The binder covers a surface of a DUF3830 family protein from Clostridia where several strands and their adjoining loops meet a helix. It is a 63-residue minibinder built around five strands.

Target sequence: MSKSEFIMRWPEFDKQVRCRPIHHNRELFDWFMSNLPTKCVQTVTVVAGLQLYMQNVKMPKVECNWIQENQPLEYMADYPVGRFMFFMTAGYVANFTVKAGYATEPMPYPTWAEVADEDKETFVTVANAIWESLLMDKKTYHVEFFAAED

Starting binder sequence: MKFRVIKNSEVEVFKKDGKEVILETFIVEDEEGNLNQLLYIYDKNDEDSKLILVTPDGQIELN

Structure prediction before any mutation:
Amino acid sequence: MSKSEFIMRWPEFDKQVRCRPIHHNRELFDWFMSNLPTKCVQTVTVVAGLQLYMQNVKMPKVECNWIQENQPLEYMADYPVGRFMFFMTAGYVANFTVKAGYATEPMPYPTWAEVADEDKETFVTVANAIWESLLMDKKTYHVEFFAAED
Amino acid sequence: MKFRVIKNSEVEVFKKDGKEVILETFIVEDEEGNLNQLLYIYDKNDEDSKLILVTPDGQIELN
């Protein structure tokens, strides 16, 4: 099994994409890999822009250390579509998100993975379908995460 | 099914094609201490609303 690539798969769409570490926060990427395989339902944000939430994925216990100890942080408007972020803010439950279109928030957050460039068109297509289906049809879809084969 | 709301909503408004959809998101805790999302989704022009509990295993419509 790969230590540097996971698959994000939507069984209901029969689609999947490859996801890889970025140049920082490898510890968070490795933590996520150590908890695979996992599954959840992706929900959405609207006010922050087009992002998918991965509710009920196990969360790391060290979220405060990652913010307060100079973990590389990025603004949502600045990082590319397909980038995974660890959403943490006071008064909210921590969550993993992945950016699927324009998004912005007043604070930066730690990013830790990204959909492979060659798979971004597939990712955007599925993500928009999930986002629109939840808001217009009130329907959610499953997502699965597992380590890629070597 | 029992759960309690531990965090009140984000309220988000989406407008498309003459529709205005409101999404209210709550964080809830089940009897086993697991955190889930409760979604309340409605359109001002649509009398049908949905209250959806989202868990890792899927969605459960509550209304």
């Amino acid at each position: 099994m790969s230590k540097s690539e996971f698959i994000m798969r939507w069984p209901e769409f029969d689609k999947q994409v490859r996801c890889r570490p970025i140049h920082h926060n490898r510890e968070l990427f490795d933590w996520f890999m150590s908890n695979l395989p996992t599954k959840c339902v992706q929900t959405v944000t609207v006010v922050a822009g087009l992002q998918l939430y991965m509710q009920n994925v196990k969360m790391p216990k060290v979220e405060c250390n990652w913010i307060q100890e100079n973990q590389p942080l990025e603004y949502m408007a600045d990082y590319p579509v397909g980038r995974f972020m660890f959403f943490m803010t006071a008064g909210y439950v921590a969550n993993f998100t992945v950016k699927a279109g324009y998004a912005t928030e007043p604070m930066p957050y730690p990013t830790w993975a990204e959909v492979a460039d060659e798979d971004k068109e597939t990712f955007v297509t599925v993500a928009n379908a999930i986002w629109e289906s939840l808001l217009m049809d009130k329907k959610t879809y499953h997502v699965e995460f597992f380590a890629a084969e070597d | 099914m029992k759960f309690r709301v531990i965090k009140n909503s984000e309220v988000e408004v989406f407008k498309k094609d003459g529709k205005e959809v409101i999404l209210e998101t709550f964080i809830v805790e089940d009897e086993e201490g697991n955190l889930n999302q409760l979604l309340y989704i409605y359109d001002k022009n649509d009398e049908d609303s949905k209250l959806i509990l989202v868990t890792p295993d899927g969605q459960i419509e509550l209304n």

All structures and binding outcomes here are predictions, with no experimental measurements behind them. Each variant carries one change to the binder and is compared with the baseline, the best design up to that point.

## Phenylalanine 14 to leucine

Phe14, on the binder's first strand, rests against target Val46, Trp131, Leu135 and Met136. Changing it to leucine favorably shifts predicted binding, and this variant becomes the baseline. Leu14 gives up Met136 but adds target Val44 and Leu134. Binder Lys16 now lies against Trp131 and Leu135, and binder Glu10 hydrogen-bonds to target Tyr53. A branched side chain probably fits this hydrophobic patch better than a rigid ring.

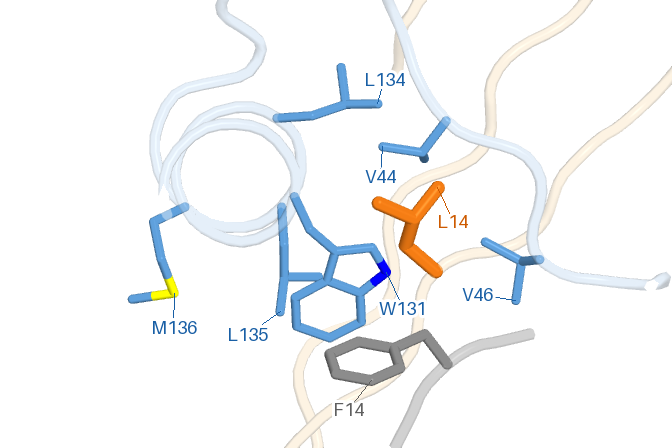
Phenylalanine 14 (gray) to leucine (orange), with target Val44, Val46, Trp131, Leu134, Leu135 and Met136 in blue. Throughout, dashed lines are the polar contacts of just the one model drawn; a bond that most other predictions lack is treated as absent in the text.

## Leucine 23 to proline

Binder Leu23, on the second strand, contacts target Thr43. The proline substitution is predicted to reduce affinity and is dropped. The complex has no reliable placement. Proline lacks a backbone amide hydrogen, so it may disrupt strand pairing as well as remove the leucine contact.

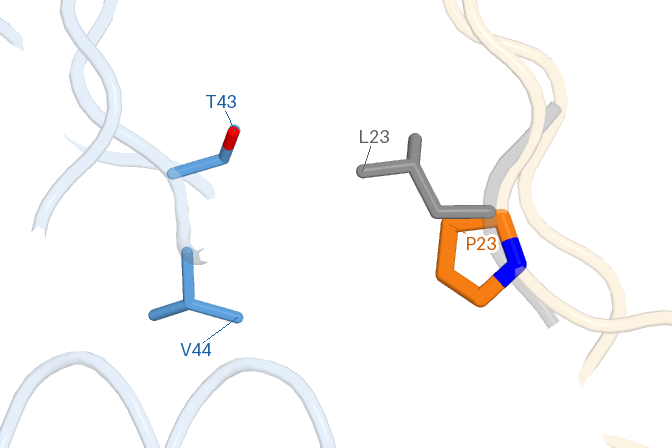
Leucine 23 to proline, overlaid on the baseline pose near target Thr43 and Val44.

## Isoleucine 41 to serine

Ile41, on the binder's third strand, sits against target Leu134 and Lys138. With serine here, modelled binding gets much worse, so isoleucine stays. The binder's position becomes uncertain. A small polar side chain probably cannot cover Leu134 and the hydrocarbon stem of Lys138.

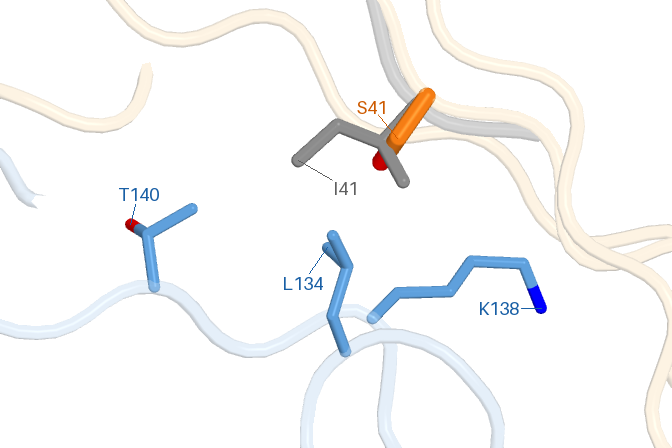
Isoleucine 41 to serine, overlaid on the baseline pose near target Leu134, Lys138 and Thr140.

## Isoleucine 52 to asparagine

Binder Ile52, on the fourth strand, only grazes target Thr140. Asparagine unfavorably shifts computed binding and is not kept. No dependable pose emerges. So light a contact explains little, but asparagine favors strands less than isoleucine does and may loosen the binder's sheet.

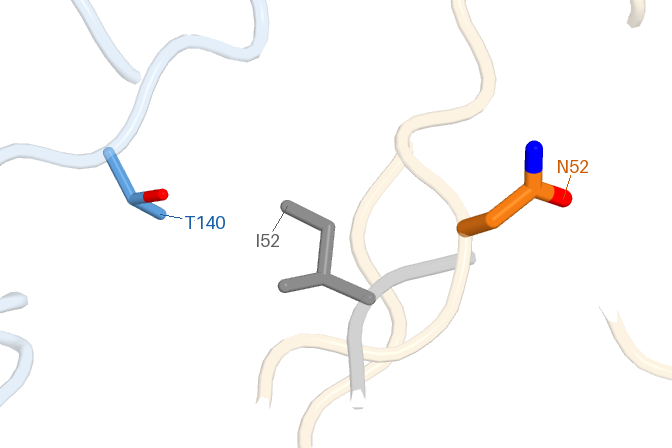
Isoleucine 52 to asparagine, overlaid on the baseline pose near target Thr140.

## Leucine 23 to histidine

This change returns to binder Leu23, which lies against target Thr43. The histidine variant has a large predicted loss of affinity, and leucine remains. Its placement is unreliable. Histidine, unlike proline, preserves the backbone amide, so the two results together suggest that leucine's shape and nonpolar character matter.

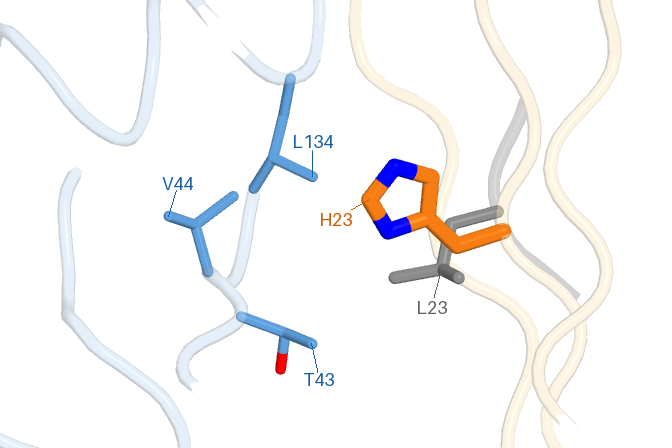
Leucine 23 to histidine, with target Thr43, Val44 and Leu134.

## Aspartate 57 to proline

Asp57, in a binder loop, makes marginal contact with target Lys39 in this baseline. When it becomes proline, predicted binding gets worse, and the change is discarded. The docking is unresolved. Removing a negative charge near the lysine may contribute, as may restricting the loop.

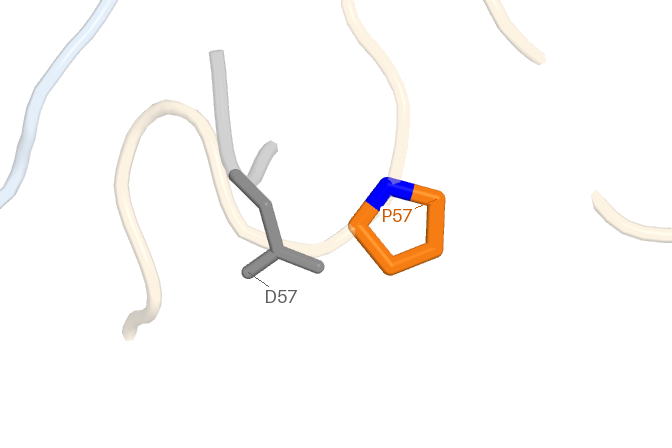
Aspartate 57 to proline, overlaid on the baseline pose, with no target residue close enough to draw.

## Leucine 14 to valine

Binder Leu14 touches target Val44, Val46, Trp131, Leu134 and Leu135. Valine shifts modelled binding unfavorably, so leucine is retained. The complex cannot be placed with confidence. Since leucine also outperforms phenylalanine, the patch appears to select for size and shape, with valine probably too short to span it.

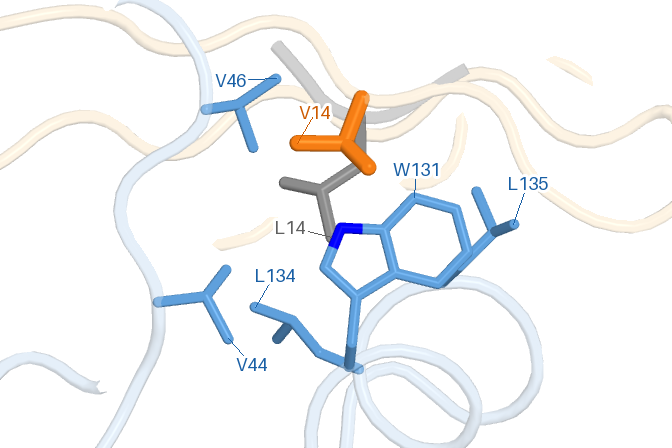
Leucine 14 to valine, overlaid on the baseline pose among target Val44, Val46, Trp131, Leu134 and Leu135.

## Valine 13 to alanine

Val13, on the binder's first strand, just brushes target Val46. Alanine is predicted to be a strongly affinity-reducing change and is set aside. No trustworthy pose results. The contact seems too minor to account for this; valine may instead brace the strand that presents binder Glu12 and Leu14.

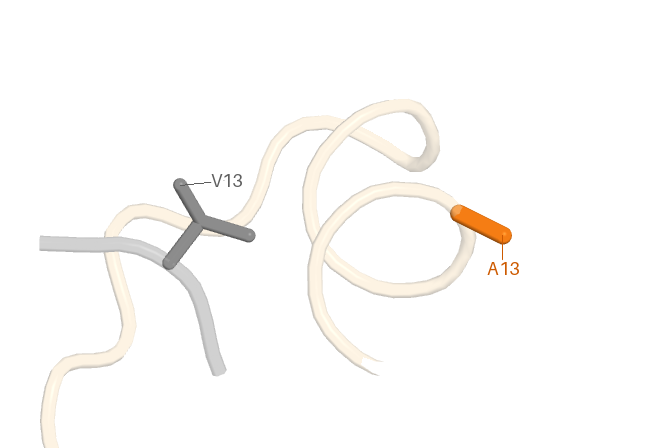
Valine 13 to alanine, overlaid on the baseline pose, with no target residue close enough to draw.

## Asparagine 8 to glutamine

Binder Asn8, also on the first strand, has no consistent contact with the target. With glutamine, computed binding gets better, and the baseline now carries Gln8 alongside Leu14. Gln8 has no consistent target contact either, so the interface does not explain the gain. Glutamine's greater tolerance of strand geometry is one possibility.

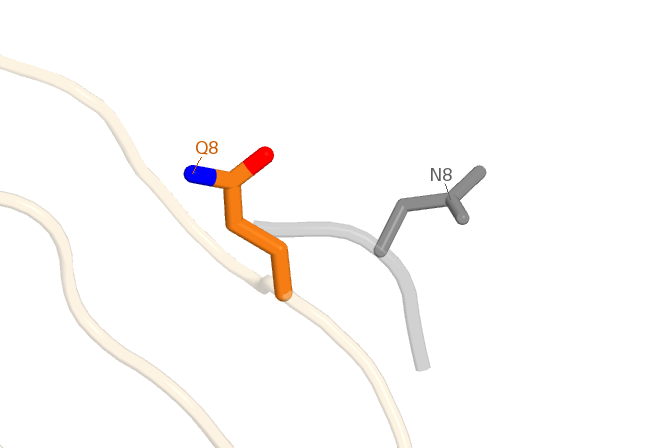
Asparagine 8 to glutamine, with no target residue close enough to draw.

## Aspartate 57 to glutamine

In the present baseline, binder Asp57 forms a backbone hydrogen bond to target Lys39. Glutamine shifts predicted binding sharply for the worse, and aspartate stays. The binding mode is uncertain. Glutamine could make the same backbone bond, which points to the side chain: both replacements tried here remove its negative charge.

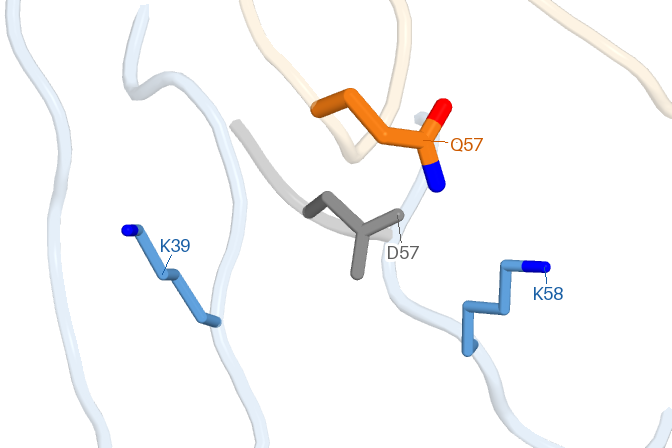
Aspartate 57 to glutamine, with target Lys39 and Lys58.

## Aspartate 43 to tryptophan

Asp43, in a binder loop, forms a salt bridge with target Lys138. The tryptophan variant shows a large drop in modelled affinity and is not adopted. Trp43 lies against Lys138 and hydrogen-bonds to the backbone of target Leu134, while binder Asp48 takes up a salt bridge with Lys138. However, binder Leu14 loses Leu134 and binder Lys19 loses target Leu135, suggesting that the bulky ring disturbs contacts along the helix.

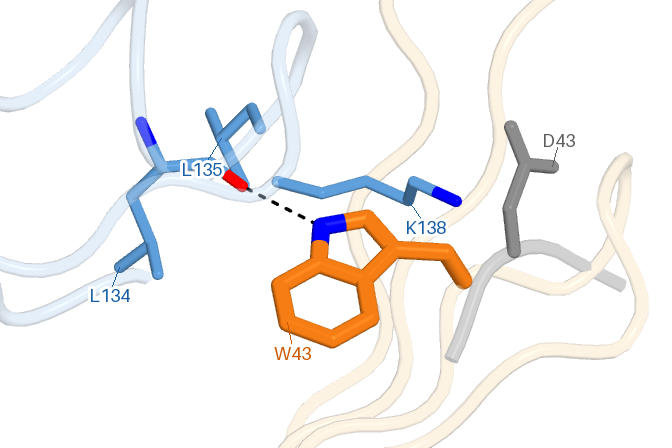
Aspartate 43 to tryptophan, with target Leu134, Leu135 and Lys138.

## Tyrosine 42 to isoleucine

Tyr42, on the binder's third strand, is only lightly in contact with target Lys138. On changing it to isoleucine, predicted binding gets much worse, so tyrosine is kept. Ile42 makes no lasting target contact. Binder Asp46 loses its salt bridge with Lys138, while binder Asp48 gains one and binder Lys50 hydrogen-bonds to the Lys138 backbone. The tyrosine may help organize the neighboring acidic loop.

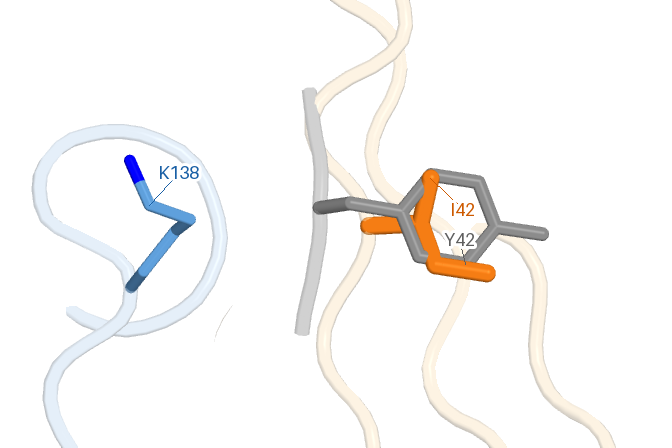
Tyrosine 42 to isoleucine, with target Lys138.

## Aspartate 48 to isoleucine

Binder Asp48 sits in that loop, at the edge of contact with target Lys138. Isoleucine brings a large unfavorable shift in computed binding and is dropped. The binder has no well-defined placement. A branched hydrophobic residue probably suits neither the loop's shape nor the nearby positive charge.

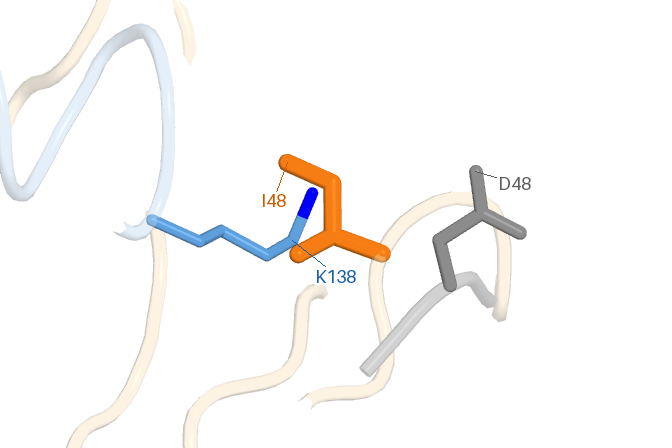
Aspartate 48 to isoleucine, overlaid on the baseline pose near target Lys138.

## Lysine 50 to proline

Lys50, on the binder's fourth strand, lies alongside target Lys138. Proline is predicted to reduce affinity greatly, and lysine remains. The binder shifts position, with the Pro50 backbone and binder Ser49 hydrogen-bonding to Lys138. Binder Glu12 gains a hydrogen bond to target Thr45, and binder Leu39 replaces Leu23 against target Thr43, but binder Lys16 leaves target Trp131. Proline likely distorts the strand more than the new bonds can offset.

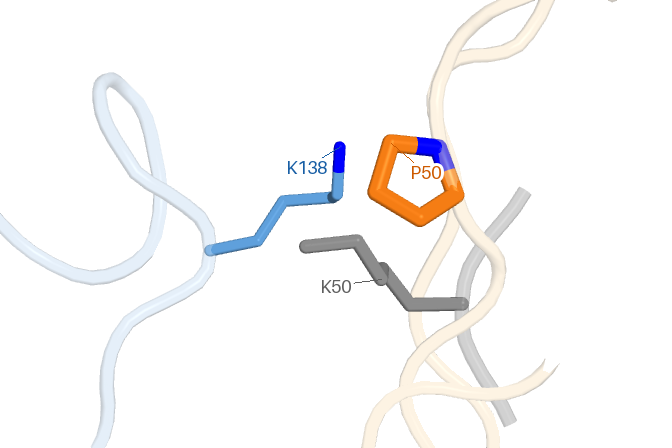
Lysine 50 to proline near target Lys138, with the baseline binder overlaid on the variant's pose.

## Lysine 19 to tyrosine

Binder Lys19, on the second strand, contacts target Leu135 and Met136 and lies near the like charge of target Lys138. With tyrosine, modelled binding gets far worse, and the baseline stands. No reliable pose is found. Any relief of repulsion is apparently outweighed, perhaps because a flexible lysine follows the helix surface better than a ring.

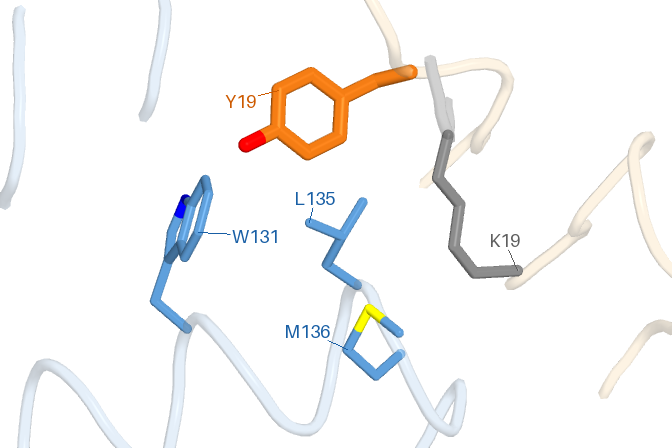
Lysine 19 to tyrosine, overlaid on the baseline pose near target Trp131, Leu135 and Met136.

## Aspartate 48 to serine

This change revisits binder Asp48, which skims target Lys138. Serine shifts predicted binding very unfavorably and is not carried forward. Ser48 hydrogen-bonds to Lys138, and binder Lys50 bonds to that residue's backbone, but binder Asp46 loses its salt bridge and binder Ile27 leaves target Val93. With both polar and hydrophobic replacements faring poorly, the aspartate's charge is the likely common factor.

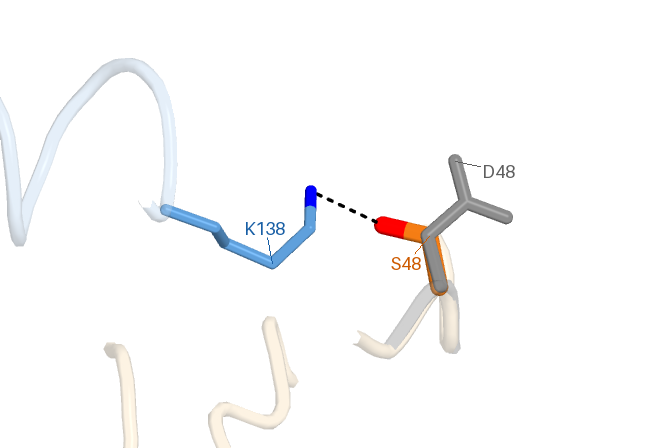
Aspartate 48 to serine, with target Lys138.

## Glutamate 10 to glutamine

Glu10, on the binder's first strand, rests against target Tyr53. Glutamine is predicted to be an affinity-enhancing change and joins Gln8 and Leu14 in the baseline. Gln10 keeps the Tyr53 contact and hydrogen-bonds to target Gln55 and the backbone of target Val44. Binder Gln37 gains contact with target Asn56, though binder Leu14 loses target Val46. The amide can donate hydrogen bonds as well as accept them, which probably suits this uncharged site.

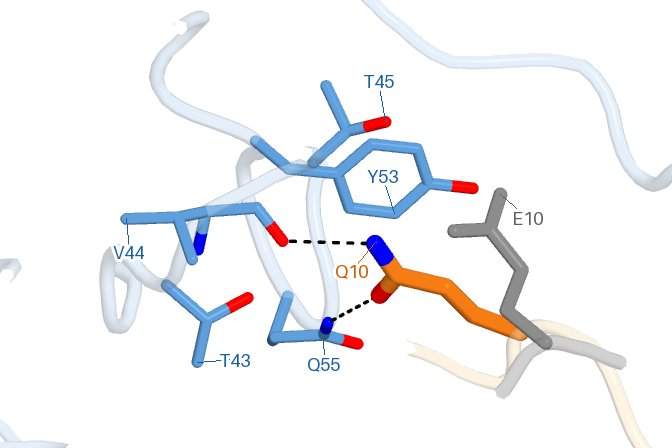
Glutamate 10 to glutamine, with target Thr43, Val44, Thr45, Tyr53 and Gln55.

## Glutamate 12 to glutamine

Binder Glu12, on the same strand, lies against target Thr45 and Val46 and hydrogen-bonds to Thr45 and the backbones of Val46 and Val47. With glutamine, computed binding gets much worse, so glutamate stays. Gln12 retains only a packing contact with Thr45, although binder Leu14 regains Val46. The site probably needs a carboxylate to accept hydrogen bonds from the backbone amides and the threonine hydroxyl together.

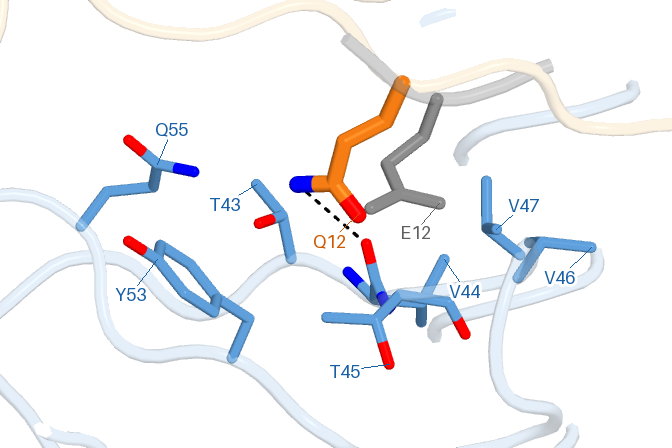
Glutamate 12 to glutamine, with target residues including Thr45, Val46 and Val47.

## Final design and interface preferences

The best design combines asparagine 8 to glutamine, glutamate 10 to glutamine and phenylalanine 14 to leucine. It is predicted to bind far better than the starting binder, with a confidently modelled interface.

Final binder sequence: MKFRVIKQSQVEVLKKDGKEVILETFIVEDEEGNLNQLLYIYDKNDEDSKLILVTPDGQIELN

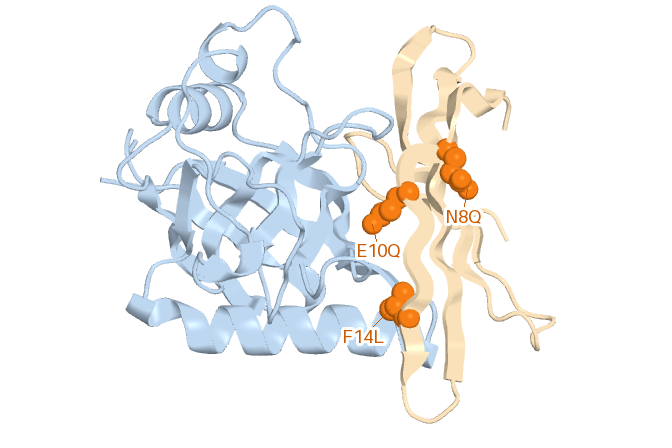
The final complex, with the target in pale blue, the binder in pale orange and the changed side chains as orange spheres.

The predictions favor a hydrophobic center against the target helix. Leucine at binder position 14 suits target Val44, Trp131, Leu134 and Leu135 better than phenylalanine or valine. Binder Ile41 covers target Leu134 and Lys138, and binder Leu23 meets target Thr43. Binder Lys16 and Lys19 lie along the helix, with Lys16 also pairing with target Glu132.

Around this center, the favored polar groups depend on the site. Binder position 10 prefers an amide for target Gln55 and the Val44 backbone, whereas position 12 prefers a carboxylate for target Thr45, Val46 and Val47. Aspartate is favored at binder positions 43 and 48, in the loop where Asp46 pairs with target Lys138, and at position 57 near target Lys39. Binder Gln37, Val54 and Gln59 extend the interface to target Asn56, Val41, Thr140 and His142, although their alternatives are untested.

The predictions argue against proline at binder positions 23, 50 and 57, polar replacements at 23, 41 and 52, and bulky rings at 19 and 43. They also favor Val13, Tyr42 and Gln8 despite little or no target contact, so a residue at the margin of this interface should not be assumed free to change.